A binder for this site has two kinds of chemistry to satisfy at once. The target, a membrane protein from Mycolicibacterium wolinskyi (the sequence may be just one domain), exposes nonpolar side chains on its strands, close beside charged groups and polar loops. Covering the nonpolar patch also displaces water from its neighbours, which then need other hydrogen-bond partners. The binder here is a nanobody of 115 residues. All structures and outcomes below are model predictions, and none has been checked by experiment.

Target sequence: MPAVLAVGTPTAAAKNGDTHVTGQGIEQTIDCNNSTLFVNGTGNQVNALGTCWAVTVQGSSNVVIADNVVNDITVYGWDQTVFFKNGAPVLVDRGRELGMTNRLDRVPA

Starting nanobody: QVQLQESGGGLVQAGGSLRLSCAASGSISNVISMTWYRQAPGKQREWVATMLRNGDTYYASSVEGRFTLSRDNAKNTVYLQMNSLKPEDTAVYYCNLKGIRGSYWGQGTQVTVSS

Computed backbone of the complex, before any changes:
Amino acid sequence: MPAVLAVGTPTAAAKNGDTHVTGQGIEQTIDCNNSTLFVNGTGNQVNALGTCWAVTVQGSSNVVIADNVVNDITVYGWDQTVFFKNGAPVLVDRGRELGMTNRLDRVPA
Amino acid sequence: QVQLQESGGGLVQAGGSLRLSCAASGSISNVISMTWYRQAPGKQREWVATMLRNGDTYYASSVEGRFTLSRDNAKNTVYLQMNSLKPEDTAVYYCNLKGIRGSYWGQGTQVTVSS
Repeated sequence: MPAVLAVGTPTAAAKNGDTHVTGQGIEQTIDCNNSTLFVNGTGNQVNALGTCWAVTVQGSSNVVIADNVVNDITVYGWDQTVFFKNGAPVLVDRGRELGMTNRLDRVPA
Repeated sequence: QVQLQESGGGLVQAGGSLRLSCAASGSISNVISMTWYRQAPGKQREWVATMLRNGDTYYASSVEGRFTLSRDNAKNTVYLQMNSLKPEDTAVYYCNLKGIRGSYWGQGTQVTVSS
């Protein structure tokens, strides 16, 4: 077996499933454990420890503080905040195209 | 219903300091964060600094090391201490309180930094 023929197996370890936080006014600390974090709803605050493969936020007025994000941070809606301490994710603000105010920023560790 | 009042703006020479205040009145039990934004003429509004309910603070790279957030919980007031001011800090500074059901804005306070 050629070592290069591990096609279809190396990328399977790129993320570890999904983590969901959905609600209104929830304050929660989670261990991302290399999952994709989905935050859906209104006024939630999520402290995401460890490594998130990606962070996706939908709704309004949510705040996510992430230790490390690998692939991307994607935000829909308005008045969303994602602060990340480490990583070099692609930042995608879909609300900006509609004139909505979201904030995706690196912050000191 | 929450109402916000900014104060402390003014004219200051480059290298100087100002302290802005954002006083909140009304029911504030559902606050997630207090954020300062600024807007210079002809520019988009820019994030400056955020304090979370638990007291953690975050700063834009353009102000980190020069600006410091603090608060007085007894007065329901958040402060922005602005040191080593530069002409590019000239803007109207707005306080934003993010609650569970939405955000509240103050009217703004003018900061002008002359060279």

Numbering runs sequentially along each chain and follows no antibody scheme. At the outset, the binder's Trp47, Thr50, Leu52 and Tyr58 cover target Ile65, Phe83, Arg103 and Val107, while its CDR3 loop meets target Asp79. Each trial makes one or more swaps in the incumbent, the best design up to that point, and is compared with it.

## Trial 1: G99S

Binder Gly99, in CDR3, only grazes target Ser61. With serine there, the design underperforms in silico. It cannot be placed reliably on the target, so no contacts are available to explain the loss.

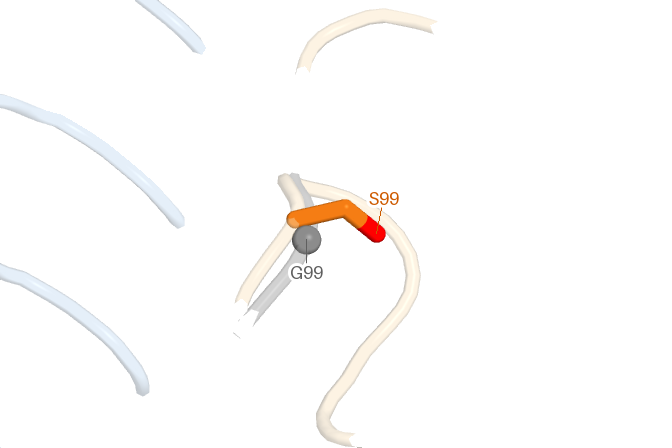
The G99S swap, with the old side chain gray and the new one orange; target residues, blue in these close-ups, are too distant to be drawn here. Dashes in these pictures mark polar contacts in a single prediction; only those that persist from model to model count as bonds in the text.

## Trial 2: T35L

Thr35, in the binder's CDR1, has no consistent partner on the target. The leucine variant underperforms the incumbent in silico, and its binding mode is uncertain. A larger, purely nonpolar side chain may be a poor neighbour for target Arg103.

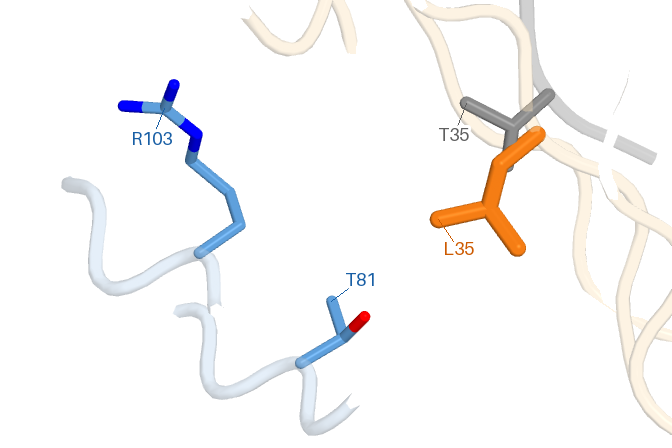
T35L beside target Thr81 and Arg103.

## Trial 3: K98N

Binder Lys98 lies against target Ser61 and Val63, forms a salt bridge with Asp79 and hydrogen-bonds to its backbone. Asparagine performs about equally in silico, so the incumbent stays. Asn98 keeps the backbone bond and rests against Asp79, while binder Leu52 replaces Ile32 as a partner for target Val63. The salt bridge seems dispensable, perhaps because it barely repays the cost of stripping water from the charges.

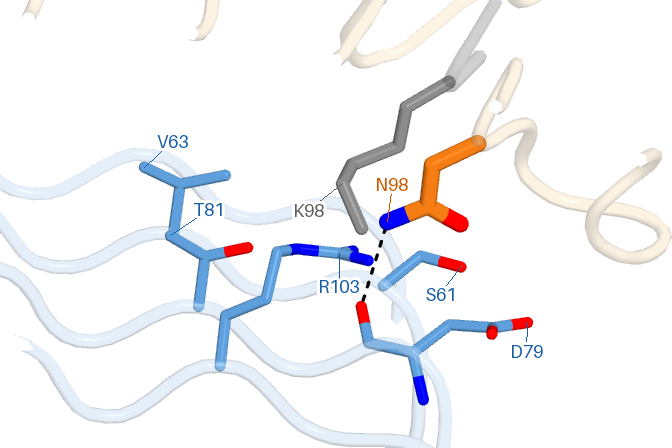
K98N among target Ser61, Val63, Asp79, Thr81 and Arg103.

## Trial 4: K98R/G102T

Arginine replaces the lysine paired with target Asp79, and threonine replaces binder Gly102, which brushes target Ser61. In silico the pair underperforms, with no dependable docking geometry. Keeping the positive charge is not enough here, though either added bulk could be responsible.

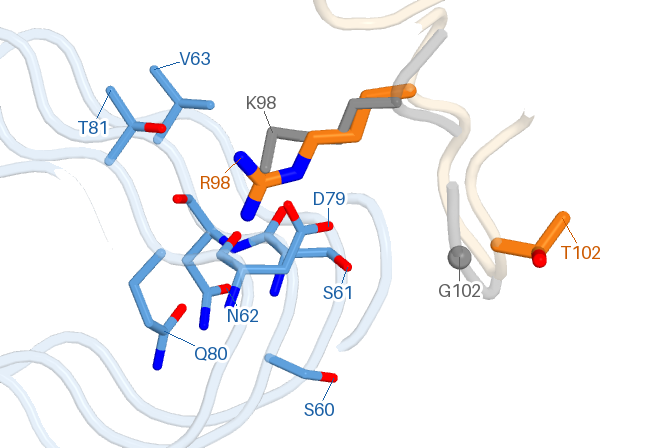
K98R/G102T overlaid on the incumbent's pose, near target Ser60, Ser61, Val63 and Asp79.

## Trial 5: K98H/G102H

The same binder positions, Lys98 at target Asp79 and Gly102 by target Ser61, both become histidine. This variant underperforms in silico and settles into no clear orientation. The rings may crowd CDR3, but their effects cannot be separated.

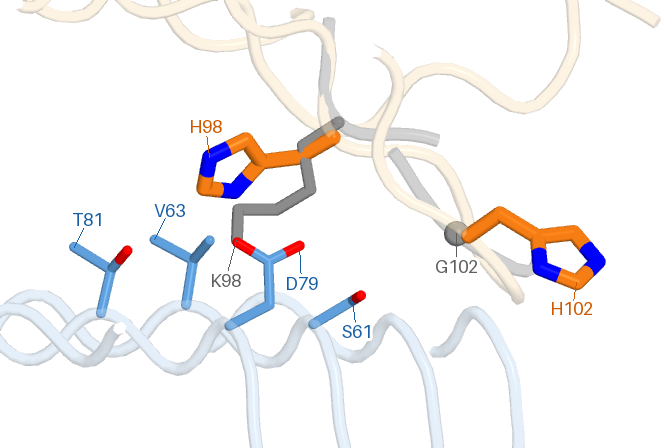
K98H/G102H with target Ser61, Val63, Asp79 and Thr81.

## Trial 6: I32L/I100V

Binder Ile32 touches target Gly43 and Val63, and binder Ile100 touches target Gly25. Although both swaps are conservative, the result underperforms in silico and its placement is unreliable. Side-chain shape may matter at one or both positions, since nonpolar character is preserved.

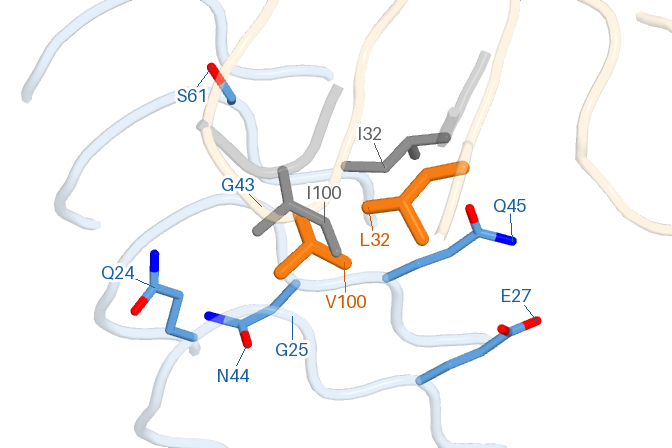
I32L/I100V near target Gly25, Gly43, Gln45 and Ser61.

## Trial 7: R53K

Arg53, in the binder's CDR2, makes no lasting contact with the target. Lysine outperforms it in silico, and R53K is carried forward. Lys53 forms a salt bridge with target Glu27. As the charge is unchanged, the gain probably reflects how well the smaller, flexible amine reaches that carboxylate.

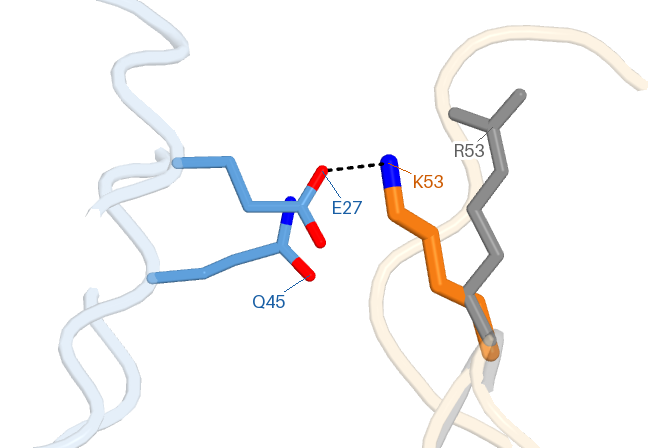
R53K beside target Glu27 and Gln45.

## Trial 8: N96Q/S103N

Binder Asn96 has no regular target contact, whereas binder Ser103 hydrogen-bonds to target Asp79. Enlarging both gives a design that underperforms by a wide margin in silico, with no trustworthy model of the complex. Disturbing the bond to Asp79 or the base of CDR3 could account for this.

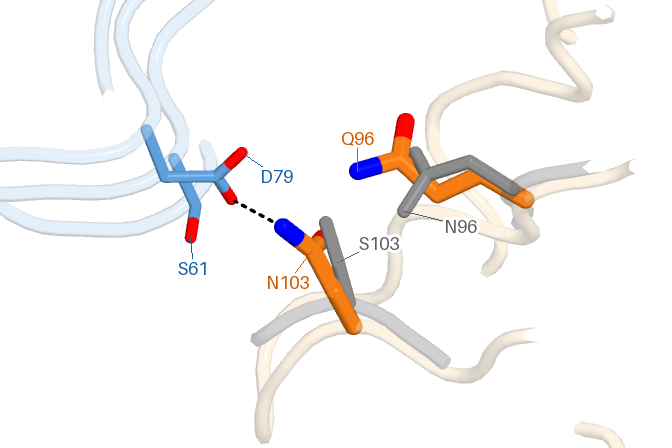
N96Q/S103N with target Ser61 and Asp79.

## Trial 9: K98S/G99E

Binder Lys98, still bridged to target Asp79, shrinks to serine, and Gly99, at the edge of target Ser61, becomes glutamate. Together they outperform the incumbent in silico, and both are kept.

Ser98 hydrogen-bonds to Asp79, and Glu99 bonds to Ser61 through its backbone. Binder Tyr37 gains a hydrogen bond to target Arg103, Leu52 takes over target Val63 from Ile32, and Ile100 moves from target Gly25 to Thr42. Binder Ser103 loses its bond to Asp79. A shorter residue at 98 may let the loop reseat, although neither swap is tested alone.

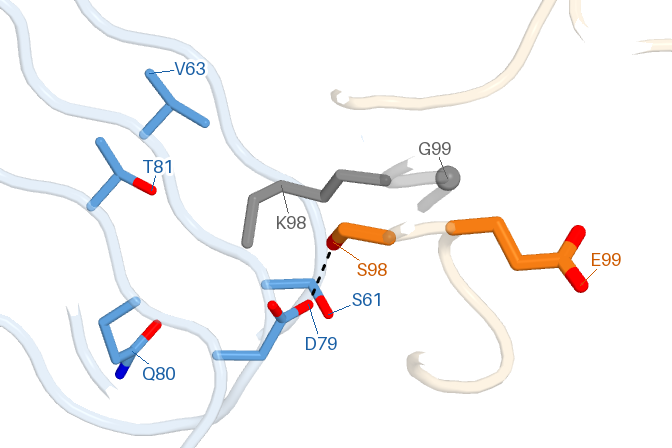
K98S/G99E among target Ser61, Val63, Asp79, Gln80 and Thr81.

## Trial 10: T35W/L52Y

Binder Thr35 now skims target Arg103, and Leu52 sits against target Val63 and Ile65. With aromatic rings at both positions, the design underperforms severely in silico. No credible arrangement emerges, possibly because one or both rings are too large for the space between the proteins.

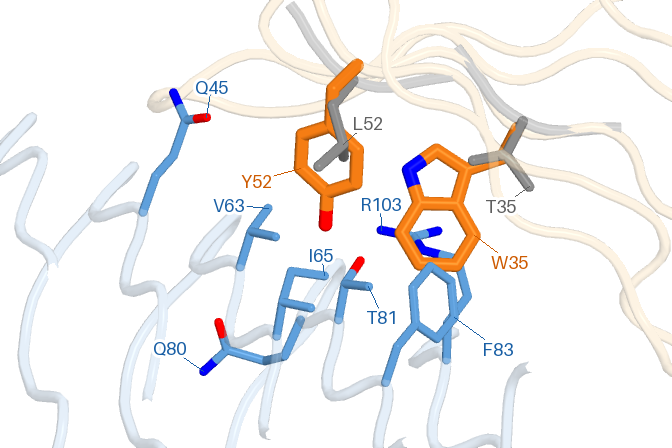
T35W/L52Y overlaid on the incumbent's pose, near target Val63, Ile65, Phe83 and Arg103.

## Trial 11: S33F

Ser33, in the binder's CDR1, makes only glancing contact with target Arg103. Phenylalanine brings a steep drop, underperforming in silico and leaving the binding mode unresolved. The likely difficulty is a large ring, unable to form conventional hydrogen bonds, in a confined polar spot.

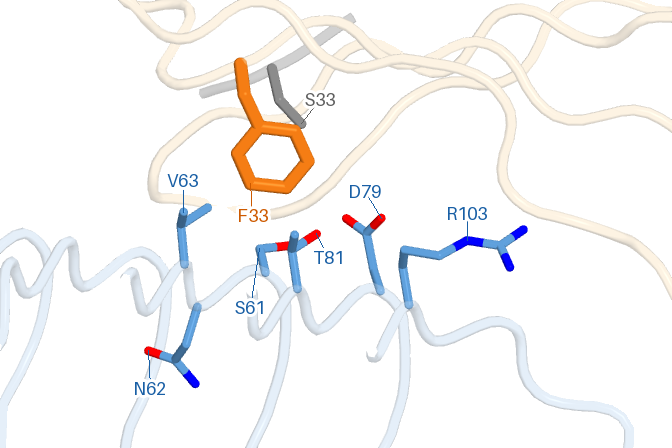
S33F near target Ser61, Val63, Asp79 and Arg103.

## Trial 12: L52F/S98A

Binder Leu52 covers target Val63 and Ile65, and binder Ser98 offers its hydroxyl to target Asp79. The double swap underperforms heavily in silico and cannot be docked with confidence. The ring at 52 may fit badly, as it may have in trial 10, but the simultaneous change at 98 leaves the cause open.

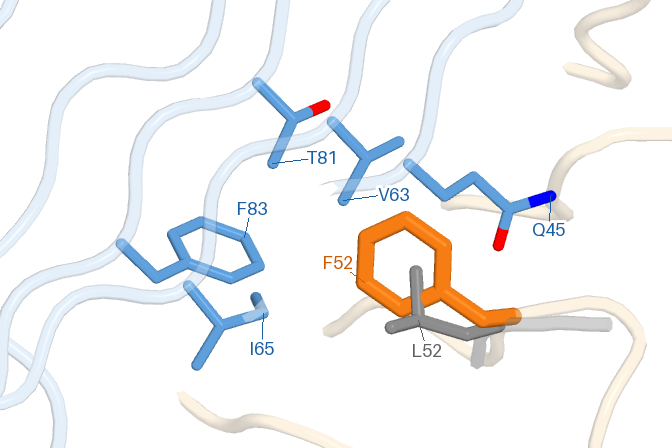
L52F overlaid on the incumbent's pose, near target Val63, Ile65 and Phe83.

## Trial 13: T35N/S98G

Binder Thr35, marginally in contact with target Arg103, becomes asparagine, while Ser98, bonded to target Asp79, loses its side chain. The variant outperforms the incumbent in silico and replaces it.

Asn35 lies along Arg103 and hydrogen-bonds to it, and binder Ser33 now bonds to that arginine too. Gly98 only brushes Asp79, and binder Trp47 loses touch with target Val107. An amide oxygen suits a guanidinium group, and glycine may allow a closer approach, so the credit could be shared. The hydroxyl at 98 is evidently not essential in this combination.

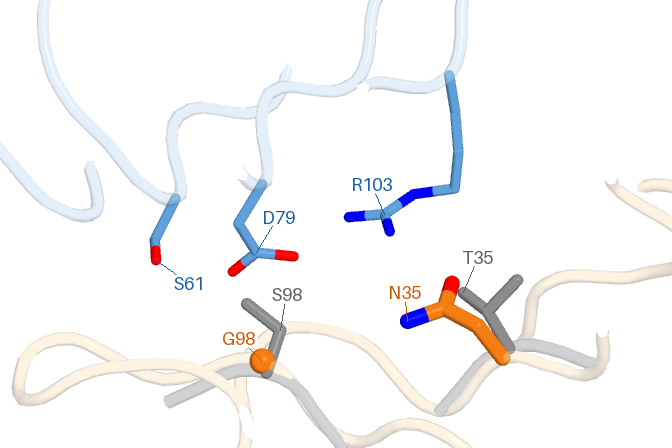
T35N/S98G with target Ser61, Asp79 and Arg103.

## Trial 14: I32E/N35Y

Binder Ile32 currently touches target Gly43 and Gln45, and Asn35 bonds to target Arg103. Glutamate and tyrosine in their places markedly underperform in silico.

The nanobody shifts, and Glu32 finds no stable partner. Tyr35 leans on Arg103, but neither it nor Ser33 hydrogen-bonds there. Binder Leu52 leaves target Ile65, Trp47 regains target Val107, and the Glu99 backbone trades target Ser61 for Asp79. Lost bonds to the arginine are a plausible cause, as is lost nonpolar contact at 32.

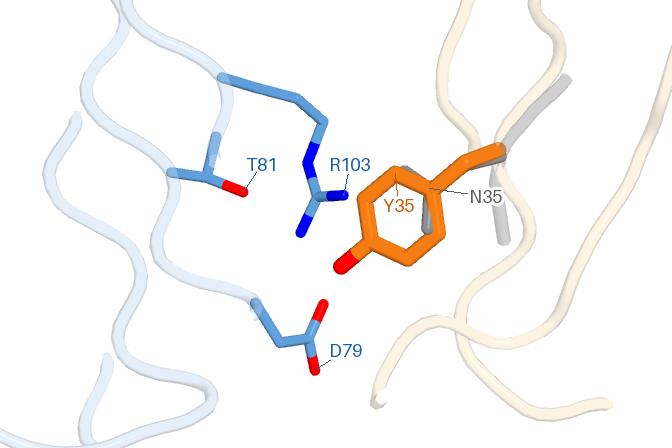
N35Y beside target Asp79, Thr81 and Arg103.

## Trial 15: S103Q

Binder Ser103 now rests against target Asp79 without a hydrogen bond. Glutamine outperforms it in silico, and this design becomes the incumbent.

Gln103 reaches across target Trp78, Asp79 and Thr101 and bonds to the Thr101 backbone. Binder Ser33 gains a bond to Asp79, Trp47 recovers target Val107, and Ile32 moves from target Gly43 to Ser61. Binder Leu52 and Ile100 let go of target Ile65 and Gln24, respectively. Glutamine's length probably brings its amide within range of the backbone. The shorter asparagine of trial 8 is an imperfect comparison, since it came with another swap in an earlier design.

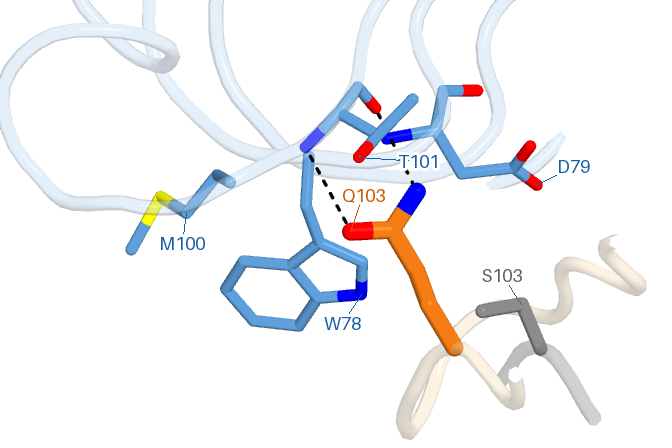
S103Q among target Trp78, Asp79, Met100 and Thr101.

## Trial 16: G98Y

Binder Gly98 lightly touches target Ser61 and Asp79. Tyrosine underperforms it drastically in silico, and the predicted complex is no longer well defined. With CDR3 seated as it now is, there is probably no room for a ring.

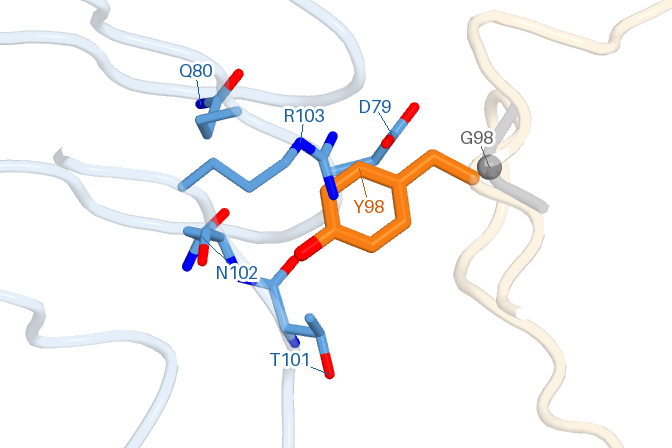
G98Y overlaid on the incumbent's pose, near target Asp79, Gln80, Thr101 and Arg103.

## Trial 17: N54P/G102N

Binder Asn54 just reaches target Gln45, and binder Gly102 just reaches target Trp78. In silico, this pair underperforms by a large margin. Pro54 has no persistent contact, Asn102 still only grazes Trp78, and the binder's Glu99 backbone loses its bond to target Asp79. These modest changes hardly explain so large a drop, though either swap could restrict its loop's backbone.

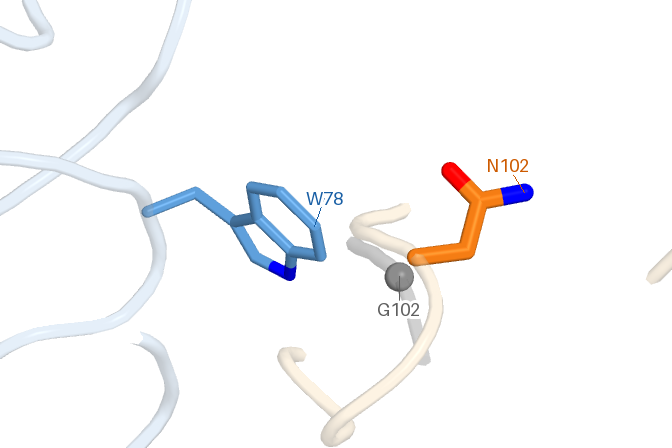
G102N beside target Trp78.

## Trial 18: G98K

This swap restores the original lysine in place of Gly98, which sits lightly against target Ser61 and Asp79. The variant strongly underperforms in silico, with no convincing placement. Lysine was accommodated at the start, so the intervening swaps have probably closed the space it used.

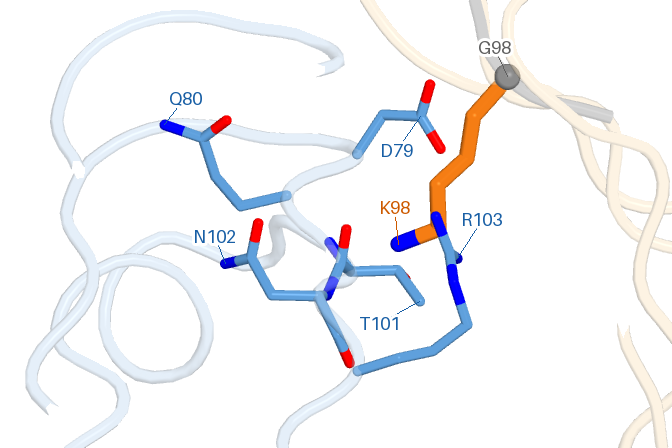
G98K overlaid on the incumbent's pose, near target Asp79, Gln80, Thr101 and Arg103.

## What the site asks of a binder

The best design overall comes from trial 15 and carries T35N/R53K/K98G/G99E/S103Q. It far outperforms the starting nanobody in silico, and its interface is predicted with confidence.

Final nanobody: QVQLQESGGGLVQAGGSLRLSCAASGSISNVISMNWYRQAPGKQREWVATMLKNGDTYYASSVEGRFTLSRDNAKNTVYLQMNSLKPEDTAVYYCNLGEIRGQYWGQGTQVTVSS

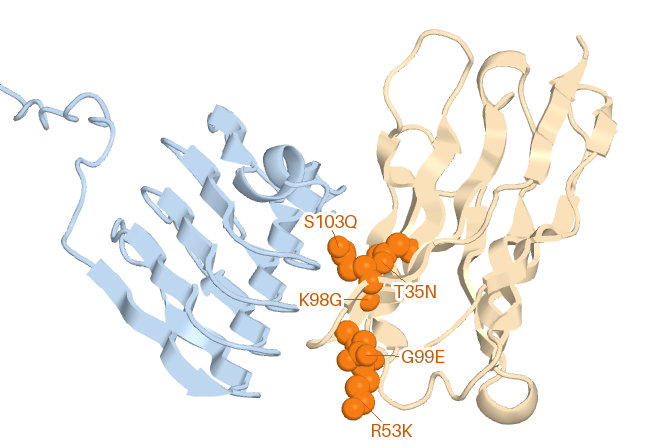
The whole final complex, with the target pale blue, the binder pale orange and side chains that differ from the start as orange spheres.

The predictions favor nonpolar cover for the target's strands. Binder Trp47, Thr50 and Tyr58 surround target Phe83, the two aromatics also reach Val107, and Tyr58 and Leu52 meet Ile65 and Val63, respectively. Of these binder positions only 52 is varied, always alongside another swap.

For target Arg103, they favor neutral hydrogen-bond partners: compact Ser33 and Asn35, supported by framework Tyr37. Ser33 also serves target Asp79. Lysine is preferred to arginine at binder position 53, although its bridge to target Glu27 is not among the final contacts.

At the target's loops, the models favor a close approach by CDR3. Gly98 takes up minimal space, the Glu99 backbone bonds to target Ser61, Trp78 and Asp79, and Ile100 makes backbone bonds with Ser60 and Ser61. A long, neutral amide at binder position 103 reaches target Thr101.

The predictions disfavor a ring at binder position 33, leucine at 35, and large side chains at 98 once the loop is reseated. Rings at 35 or 52 and replacements of Ile32 or Gly102 also call for caution, though that evidence comes only from paired swaps.